User: The target is a cupin domain-containing protein from Pseudomonadota.

Target sequence: MPFFNLDDMPPAFVTPAHSTAHGCLVSGSGIEVGVFSYKAGQGAREHFHPQEQILVVLEGVARFTLNGETHEMGPRRAVVVPPMLPHRLEAVTDVTVVSSKTMIDGVGHRIG

Starting nanobody, numbered sequentially along the chain: EVQLVESGGGLVQPGGSLRLSCAASGFTGSFPQAAWFRQAPGKEREGVSGIETDTGYTYYADSVKGRFTISSDNAKNTVYLQMNSLRPEDTAVYYCARDADDDDDEDDFGGEFYWGKGTLVTVSS

Modelled complex:
Amino acid sequence: MPFFNLDDMPPAFVTPAHSTAHGCLVSGSGIEVGVFSYKAGQGAREHFHPQEQILVVLEGVARFTLNGETHEMGPRRAVVVPPMLPHRLEAVTDVTVVSSKTMIDGVGHRIG
Amino acid sequence: EVQLVESGGGLVQPGGSLRLSCAASGFTGSFPQAAWFRQAPGKEREGVSGIETDTGYTYYADSVKGRFTISSDNAKNTVYLQMNSLRPEDTAVYYCARDADDDDDEDDFGGEFYWGKGTLVTVSS
Repeated sequence: MPFFNLDDMPPAFVTPAHSTAHGCLVSGSGIEVGVFSYKAGQGAREHFHPQEQILVVLEGVARFTLNGETHEMGPRRAVVVPPMLPHRLEAVTDVTVVSSKTMIDGVGHRIG
Repeated sequence: EVQLVESGGGLVQPGGSLRLSCAASGFTGSFPQAAWFRQAPGKEREGVSGIETDTGYTYYADSVKGRFTISSDNAKNTVYLQMNSLRPEDTAVYYCARDADDDDDEDDFGGEFYWGKGTLVTVSS
């Protein structure tokens, strides 16, 4: 069934080994999209993955570091994370994001 | 303090093999991700391979797929890179990198990778 209401999906921690991202995922064959939140003071430790990722801030302010370069990202700001490039996120306020990743061998966001 | 010590680099002919090791010490938490990066002279450092230590999920840069294999020994906090069918363009300093998860601090976010000092691999044609 290709139609989803995220409000009907139970939220979960997306990558608990690496982050406090909490929310829902919709997985296609080639792309996965999620809507997650982070509480202020939480985020994602530096890590990398083979999936290209595009992350858009919907609400709040995050400090995002990509390959050592840090930017504050408020609403409607976006970052492209190339494959295999280290990155980290620090939530300055409570933050909600939309995140898209490629699917590689059935794995998108849930790398660990 | 966290220390990462790489070993196994050296001089090898094209088509040869080397096995790199990276031993981690000085931390009581966990290392959810381990990685190998490399830097050739005059080039930017690039990701080579990574492993999620709990699940065994592995991944590789396209340039090394099918030739390199990453593995981990979690009991020894050691990660390995088996490099087969080596080519001159694989010549680089290879660095081990690991994140660290302090299980005792639920607000421990935004931390950076820990890096080793590197081990030189030379593939001489």

Model: All structures and binding outcomes here come from computational prediction, not measurement.

User: Is it correct to say that the G111Y variant outperforms the parent sequence in binding the target?

Model: No, it is predicted to underperform badly. The binder's Gly111, in CDR3, makes a backbone-to-backbone hydrogen bond with the target's Glu46. With tyrosine there, the nanobody has no reliable modelled placement. The loop may need glycine's small size or flexibility, so Gly111 stays.

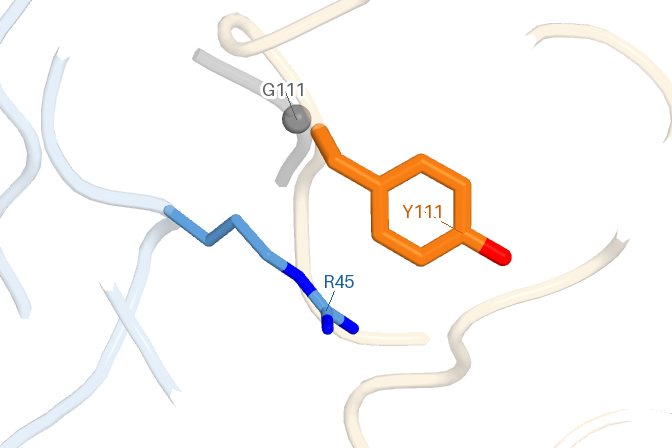
G111Y near the target's Arg45, with the old side chain gray, the new one orange and target residues blue. Throughout, dashed lines are the polar contacts of just the one model drawn; a bond that most other predictions lack is treated as absent in the text.

User: Quick sanity check on P32I: gain, loss, or wash?

Model: A predicted loss. The binder's Pro32, in CDR1, rests against the target's Ala17, and isoleucine does the same. The contacts don't explain the drop, though proline's ring may help hold the loop in shape.

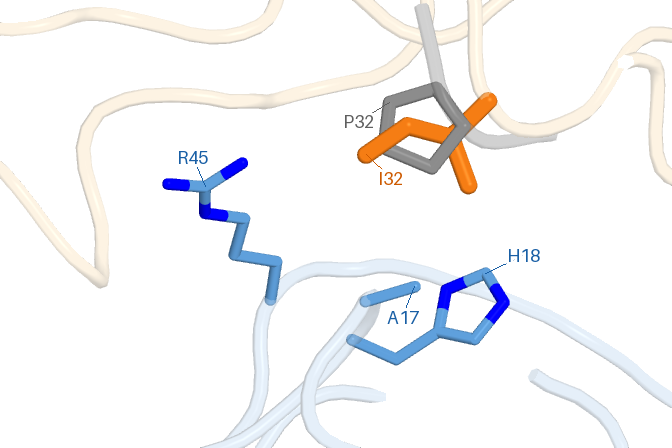
P32I with the target's Ala17, His18 and Arg45.

User: Might Y57K make this a weaker binder?

Model: Yes, weaker in the prediction. Tyr57, in CDR2, hydrogen-bonds to the target's Gln51 and lies against its Val107 and Ile111, whereas lysine finds no stable contact. The binder's Glu52 also loses the target's Ile111, and its Tyr59 loses Phe48. A flexible, charged chain seems a poor substitute for a ring on this largely hydrophobic patch.

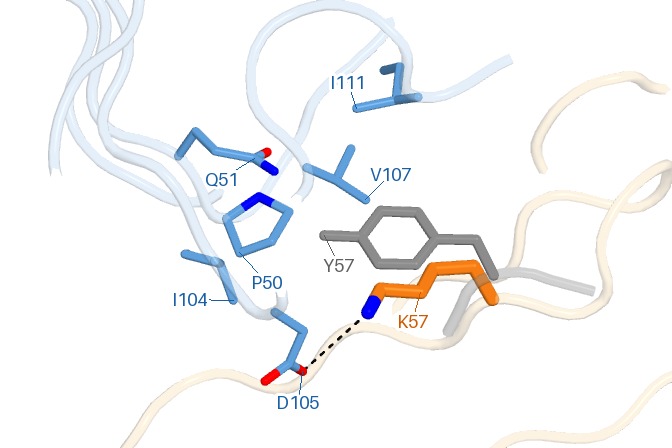
Y57K with target residues including Gln51, Val107 and Ile111.

User: Is it correct that G111L outperforms the parent sequence?

Model: No, it is predicted to underperform. Leucine keeps the backbone bond to the target's Glu46 but adds no contact, and the binder's Gln33 stops touching the target's His18. A side chain here may nudge the binder out of position.

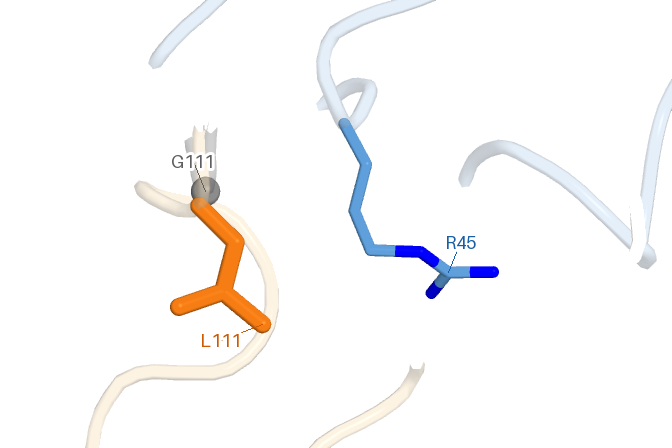
G111L near the target's Arg45.

User: F109A: gain, loss, or wash?

Model: A predicted gain, making this the new parent sequence. Phe109, in CDR3, lies against the target's Ser19, Thr20 and Gly43; alanine touches Gln42 instead. The binder's Asp108 gains a salt bridge to the target's Arg45, although its Tyr59 loses a hydrogen bond to the Phe48 backbone. Removing the ring may let CDR3 settle better against this polar surface.

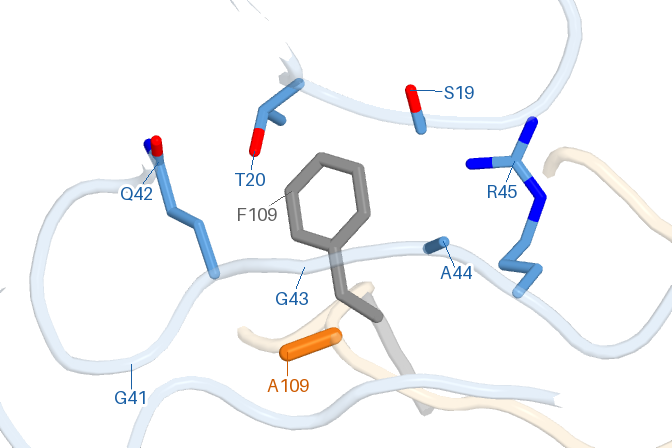
F109A with target residues including Ser19, Thr20, Gln42 and Gly43.

User: I wonder whether P32L weakens binding.

Model: Yes, predicted binding is much weaker. Leucine touches the target's Ala17 just as proline does, and the binder's Tyr59 even regains its bond to the target's Phe48 backbone. These contacts don't account for the loss, and Pro32 stays.

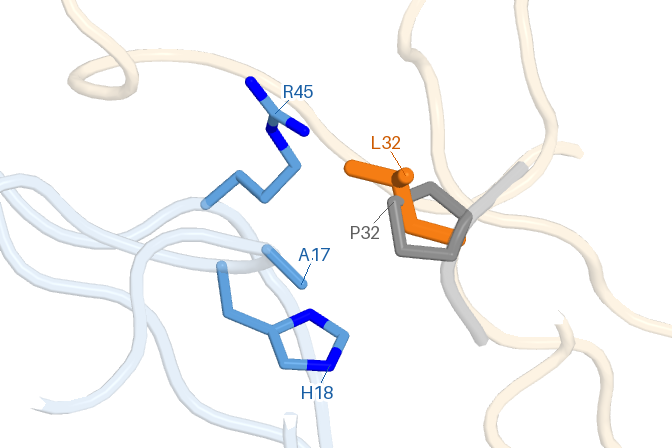
P32L with the target's Ala17, His18 and Arg45.

User: Would it be correct to say G111T beats the parent sequence?

Model: No, it falls far behind in the prediction. Threonine retains the backbone bond to the target's Glu46 and adds contact with Arg45, while the binder's Phe113 gains contact with the target's Phe48. Yet aromatic, aliphatic and small polar replacements all fare worse, suggesting that the loop needs a backbone shape that glycine adopts most easily.

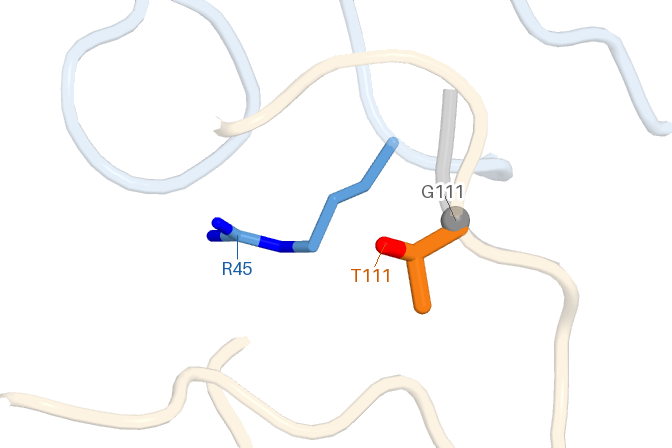
G111T beside the target's Arg45.

User: Quick check on D99N: gain, loss, or wash?

Model: A predicted gain, and it joins F109A in the parent sequence. Asp99, in CDR3, hydrogen-bonds to the target's His18. Asparagine keeps that bond, adds another to the target's Glu46 backbone and rests against Arg45. Its neutral amide can donate hydrogen bonds as well as accept them, which probably suits this spot better than a carboxylate.

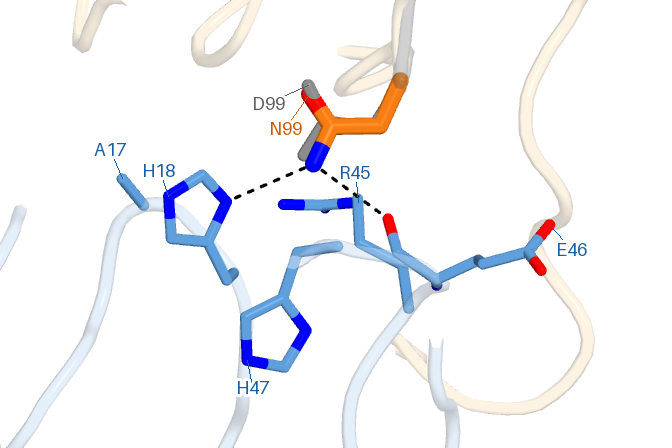
D99N with target residues including His18, Arg45 and Glu46.

User: Could you tell me if D107S makes a weaker binder?

Model: Yes, far weaker by prediction. Asp107, in CDR3, only grazes the target's Gly41 and Gln42, and serine grazes just Gly41. Elsewhere, the binder's Tyr57 and Phe113 gain contact with the target's Pro50 and Phe48, respectively. Nothing in these contacts explains so large a drop.

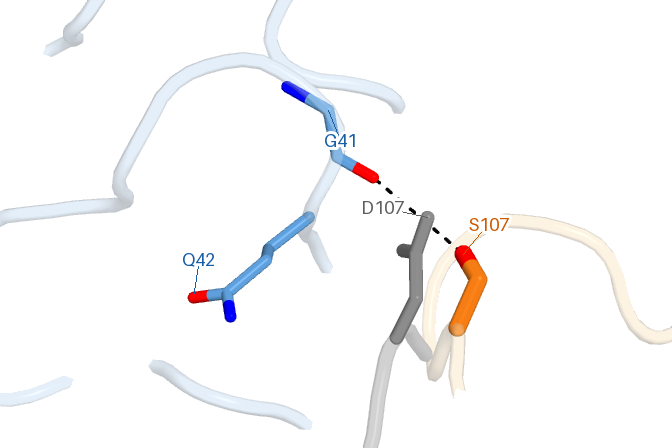
D107S near the target's Gly41 and Gln42.

User: Is it correct that P32L outperforms the parent sequence now that D99N is present?

Model: No, predicted performance is on par, so proline stays. Leucine now touches the target's Arg45 instead of Ala17, while the binder's Asp101 stops packing against Arg45, perhaps an even trade. The same mutation is very costly without D99N, so its effect appears to depend on the surrounding sequence.

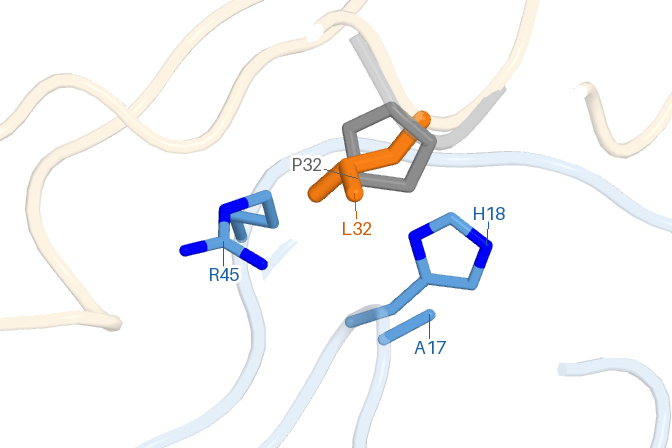
P32L in the Asn99 background, with the target's Ala17, His18 and Arg45.

User: And D107A: gain, loss, or wash?

Model: A predicted wash, so Asp107 is kept. Alanine skims the target's Gly41 and Gln42 much as aspartate does. The negative charge therefore seems dispensable, and its removal alone cannot explain the serine result.

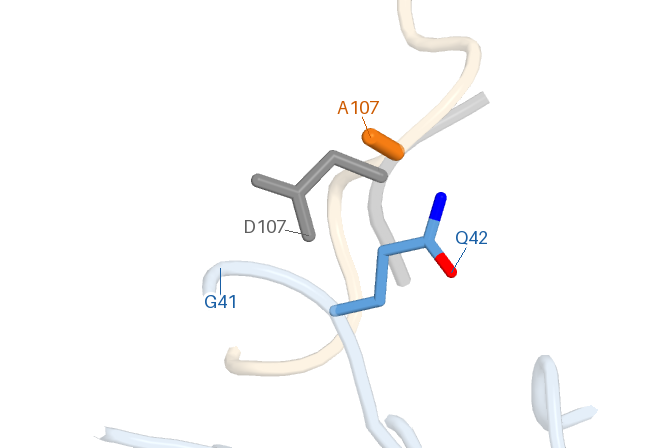
D107A near the target's Gly41 and Gln42.

User: I was wondering whether Y59V weakens binding.

Model: Yes, the predicted weakening is large. Tyr59, in CDR2, covers the target's Phe48, His49, Pro50 and Met84. Valine loses His49 while still reaching the others. It is hydrophobic too, but probably too short to cover this patch as a broad ring does.

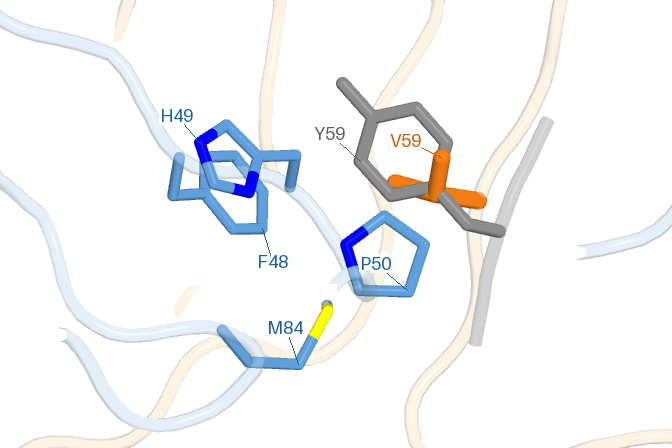
Y59V with the target's Phe48, His49, Pro50 and Met84.

User: Is it correct to say E52D outperforms the parent sequence?

Model: No, it is predicted to do far worse. Glu52, in CDR2, hydrogen-bonds to the target's His18 and presses against both His18 and Ile111. Aspartate only brushes those residues and the target's Gly112, and a gained contact between the binder's Phe113 and the target's Phe48 doesn't compensate. With the same charge but one fewer methylene, it likely lacks the reach.

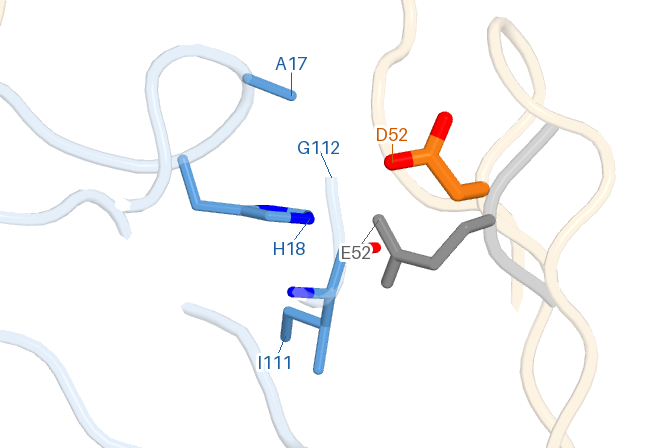
E52D with the target's Ala17, His18, Ile111 and Gly112.

User: Sanity check on E112I: gain, loss, or wash?

Model: A large predicted loss. Glu112, in CDR3, lies against the target's Arg88 and forms a salt bridge with it. Isoleucine keeps only the packing, and the binder's Gly110 also loses its backbone hydrogen bond to Arg88. The arginine seems to need a polar partner at this position.

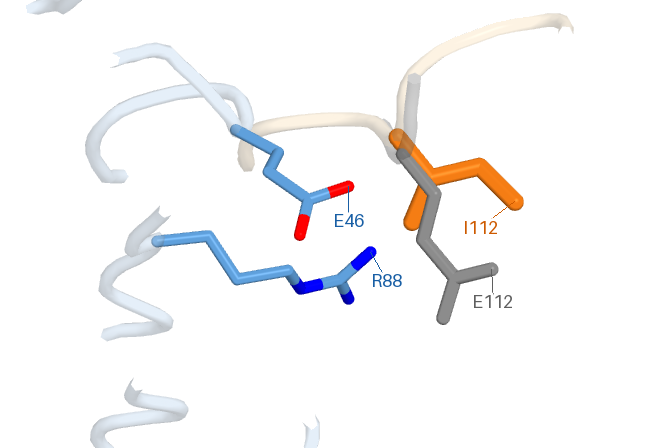
E112I with the target's Glu46 and Arg88.

User: Might D108Y leave the binder weaker?

Model: Not weaker, just equivalent in the prediction, so Asp108 stays. This CDR3 aspartate touches the target's Thr20 and holds Arg45 through a salt bridge and a backbone hydrogen bond. Tyrosine gives up both bonds, but hydrogen-bonds to the target's Pro16 backbone and spreads over His18, Ser19, Thr20 and Arg45. The binder's Gly110 also loses its bond to the target's Arg88. Broader packing may roughly offset the lost polar interactions.

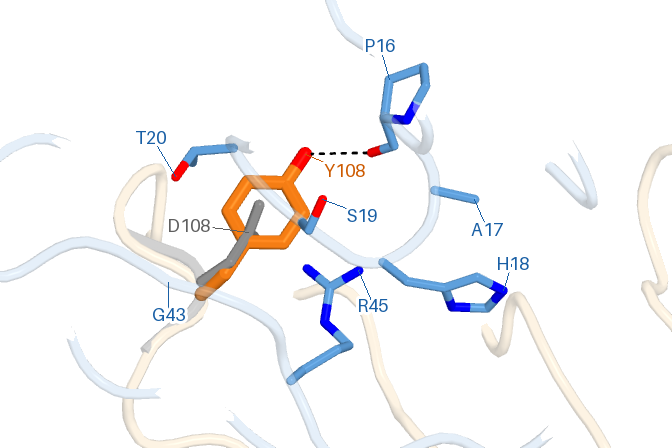
D108Y with target residues including Pro16, His18, Ser19, Thr20 and Arg45.

User: Is it correct that E112Y outperforms the parent sequence?

Model: Correct, it is predicted to outperform it and is kept. Tyrosine replaces glutamate's salt bridge to the target's Arg88 with a hydrogen bond, and packs against Glu46 and Thr65 as well as Arg88. The binder's Ala109 also gains a backbone hydrogen bond with the target's Gly41. Unlike isoleucine, tyrosine offers a polar partner along with a broad surface, which may be why the charge can go.

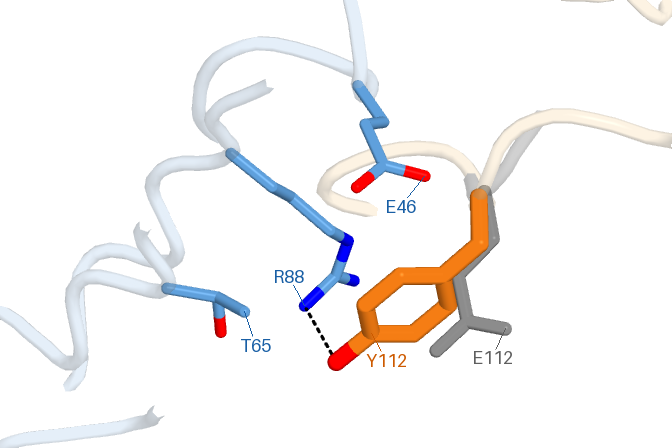
E112Y with the target's Glu46, Thr65 and Arg88.

User: Which design is best overall?

Model: D99N + F109A + E112Y, all in CDR3. It has a confidently modelled interface and is predicted to bind far better than the starting nanobody.

Final sequence: EVQLVESGGGLVQPGGSLRLSCAASGFTGSFPQAAWFRQAPGKEREGVSGIETDTGYTYYADSVKGRFTISSDNAKNTVYLQMNSLRPEDTAVYYCARNADDDDDEDDAGGYFYWGKGTLVTVSS

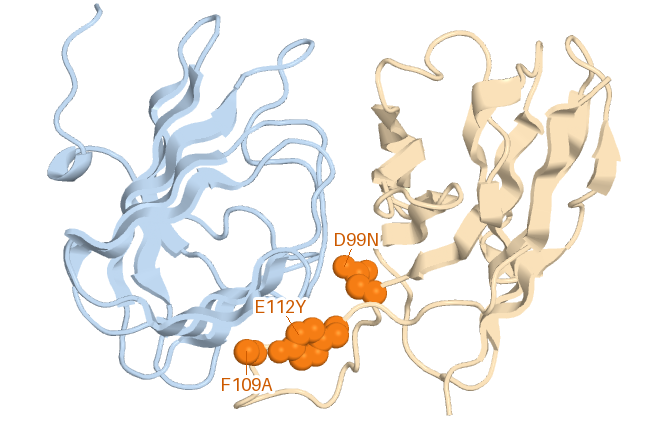
The final complex, with the target pale blue, the binder pale orange and the mutated side chains as orange spheres.

User: What does this target want from a binder?

Model: The predictions favor a CDR3 whose backbone hydrogen-bonds to the target's Gly41, Arg45, Glu46 and Arg88. On the binder, that goes with a small alanine at 109, glycine at 111, a neutral amide at 99 and tyrosine at 112, offering Arg88 both packing and a hydrogen bond.

In CDR2, they favor glutamate's reach at 52 for the target's His18, and tyrosines at 57 and 59 for the hydrophobic surfaces around the target's Ile111 and Phe48. The binder's Gln33, Ala35, Phe37 and Phe113 also meet the target around His47, Phe48 and Pro86, and its Asp101 pairs with Arg45, though no variant tests those positions.

They disfavor replacing the binder's Gly111, shortening residues 52 or 59, and placing lysine at 57, serine at 107 or isoleucine at 112. Proline remains the safest choice at 32, while alanine at 107 and tyrosine at 108 are tolerated without predicted benefit.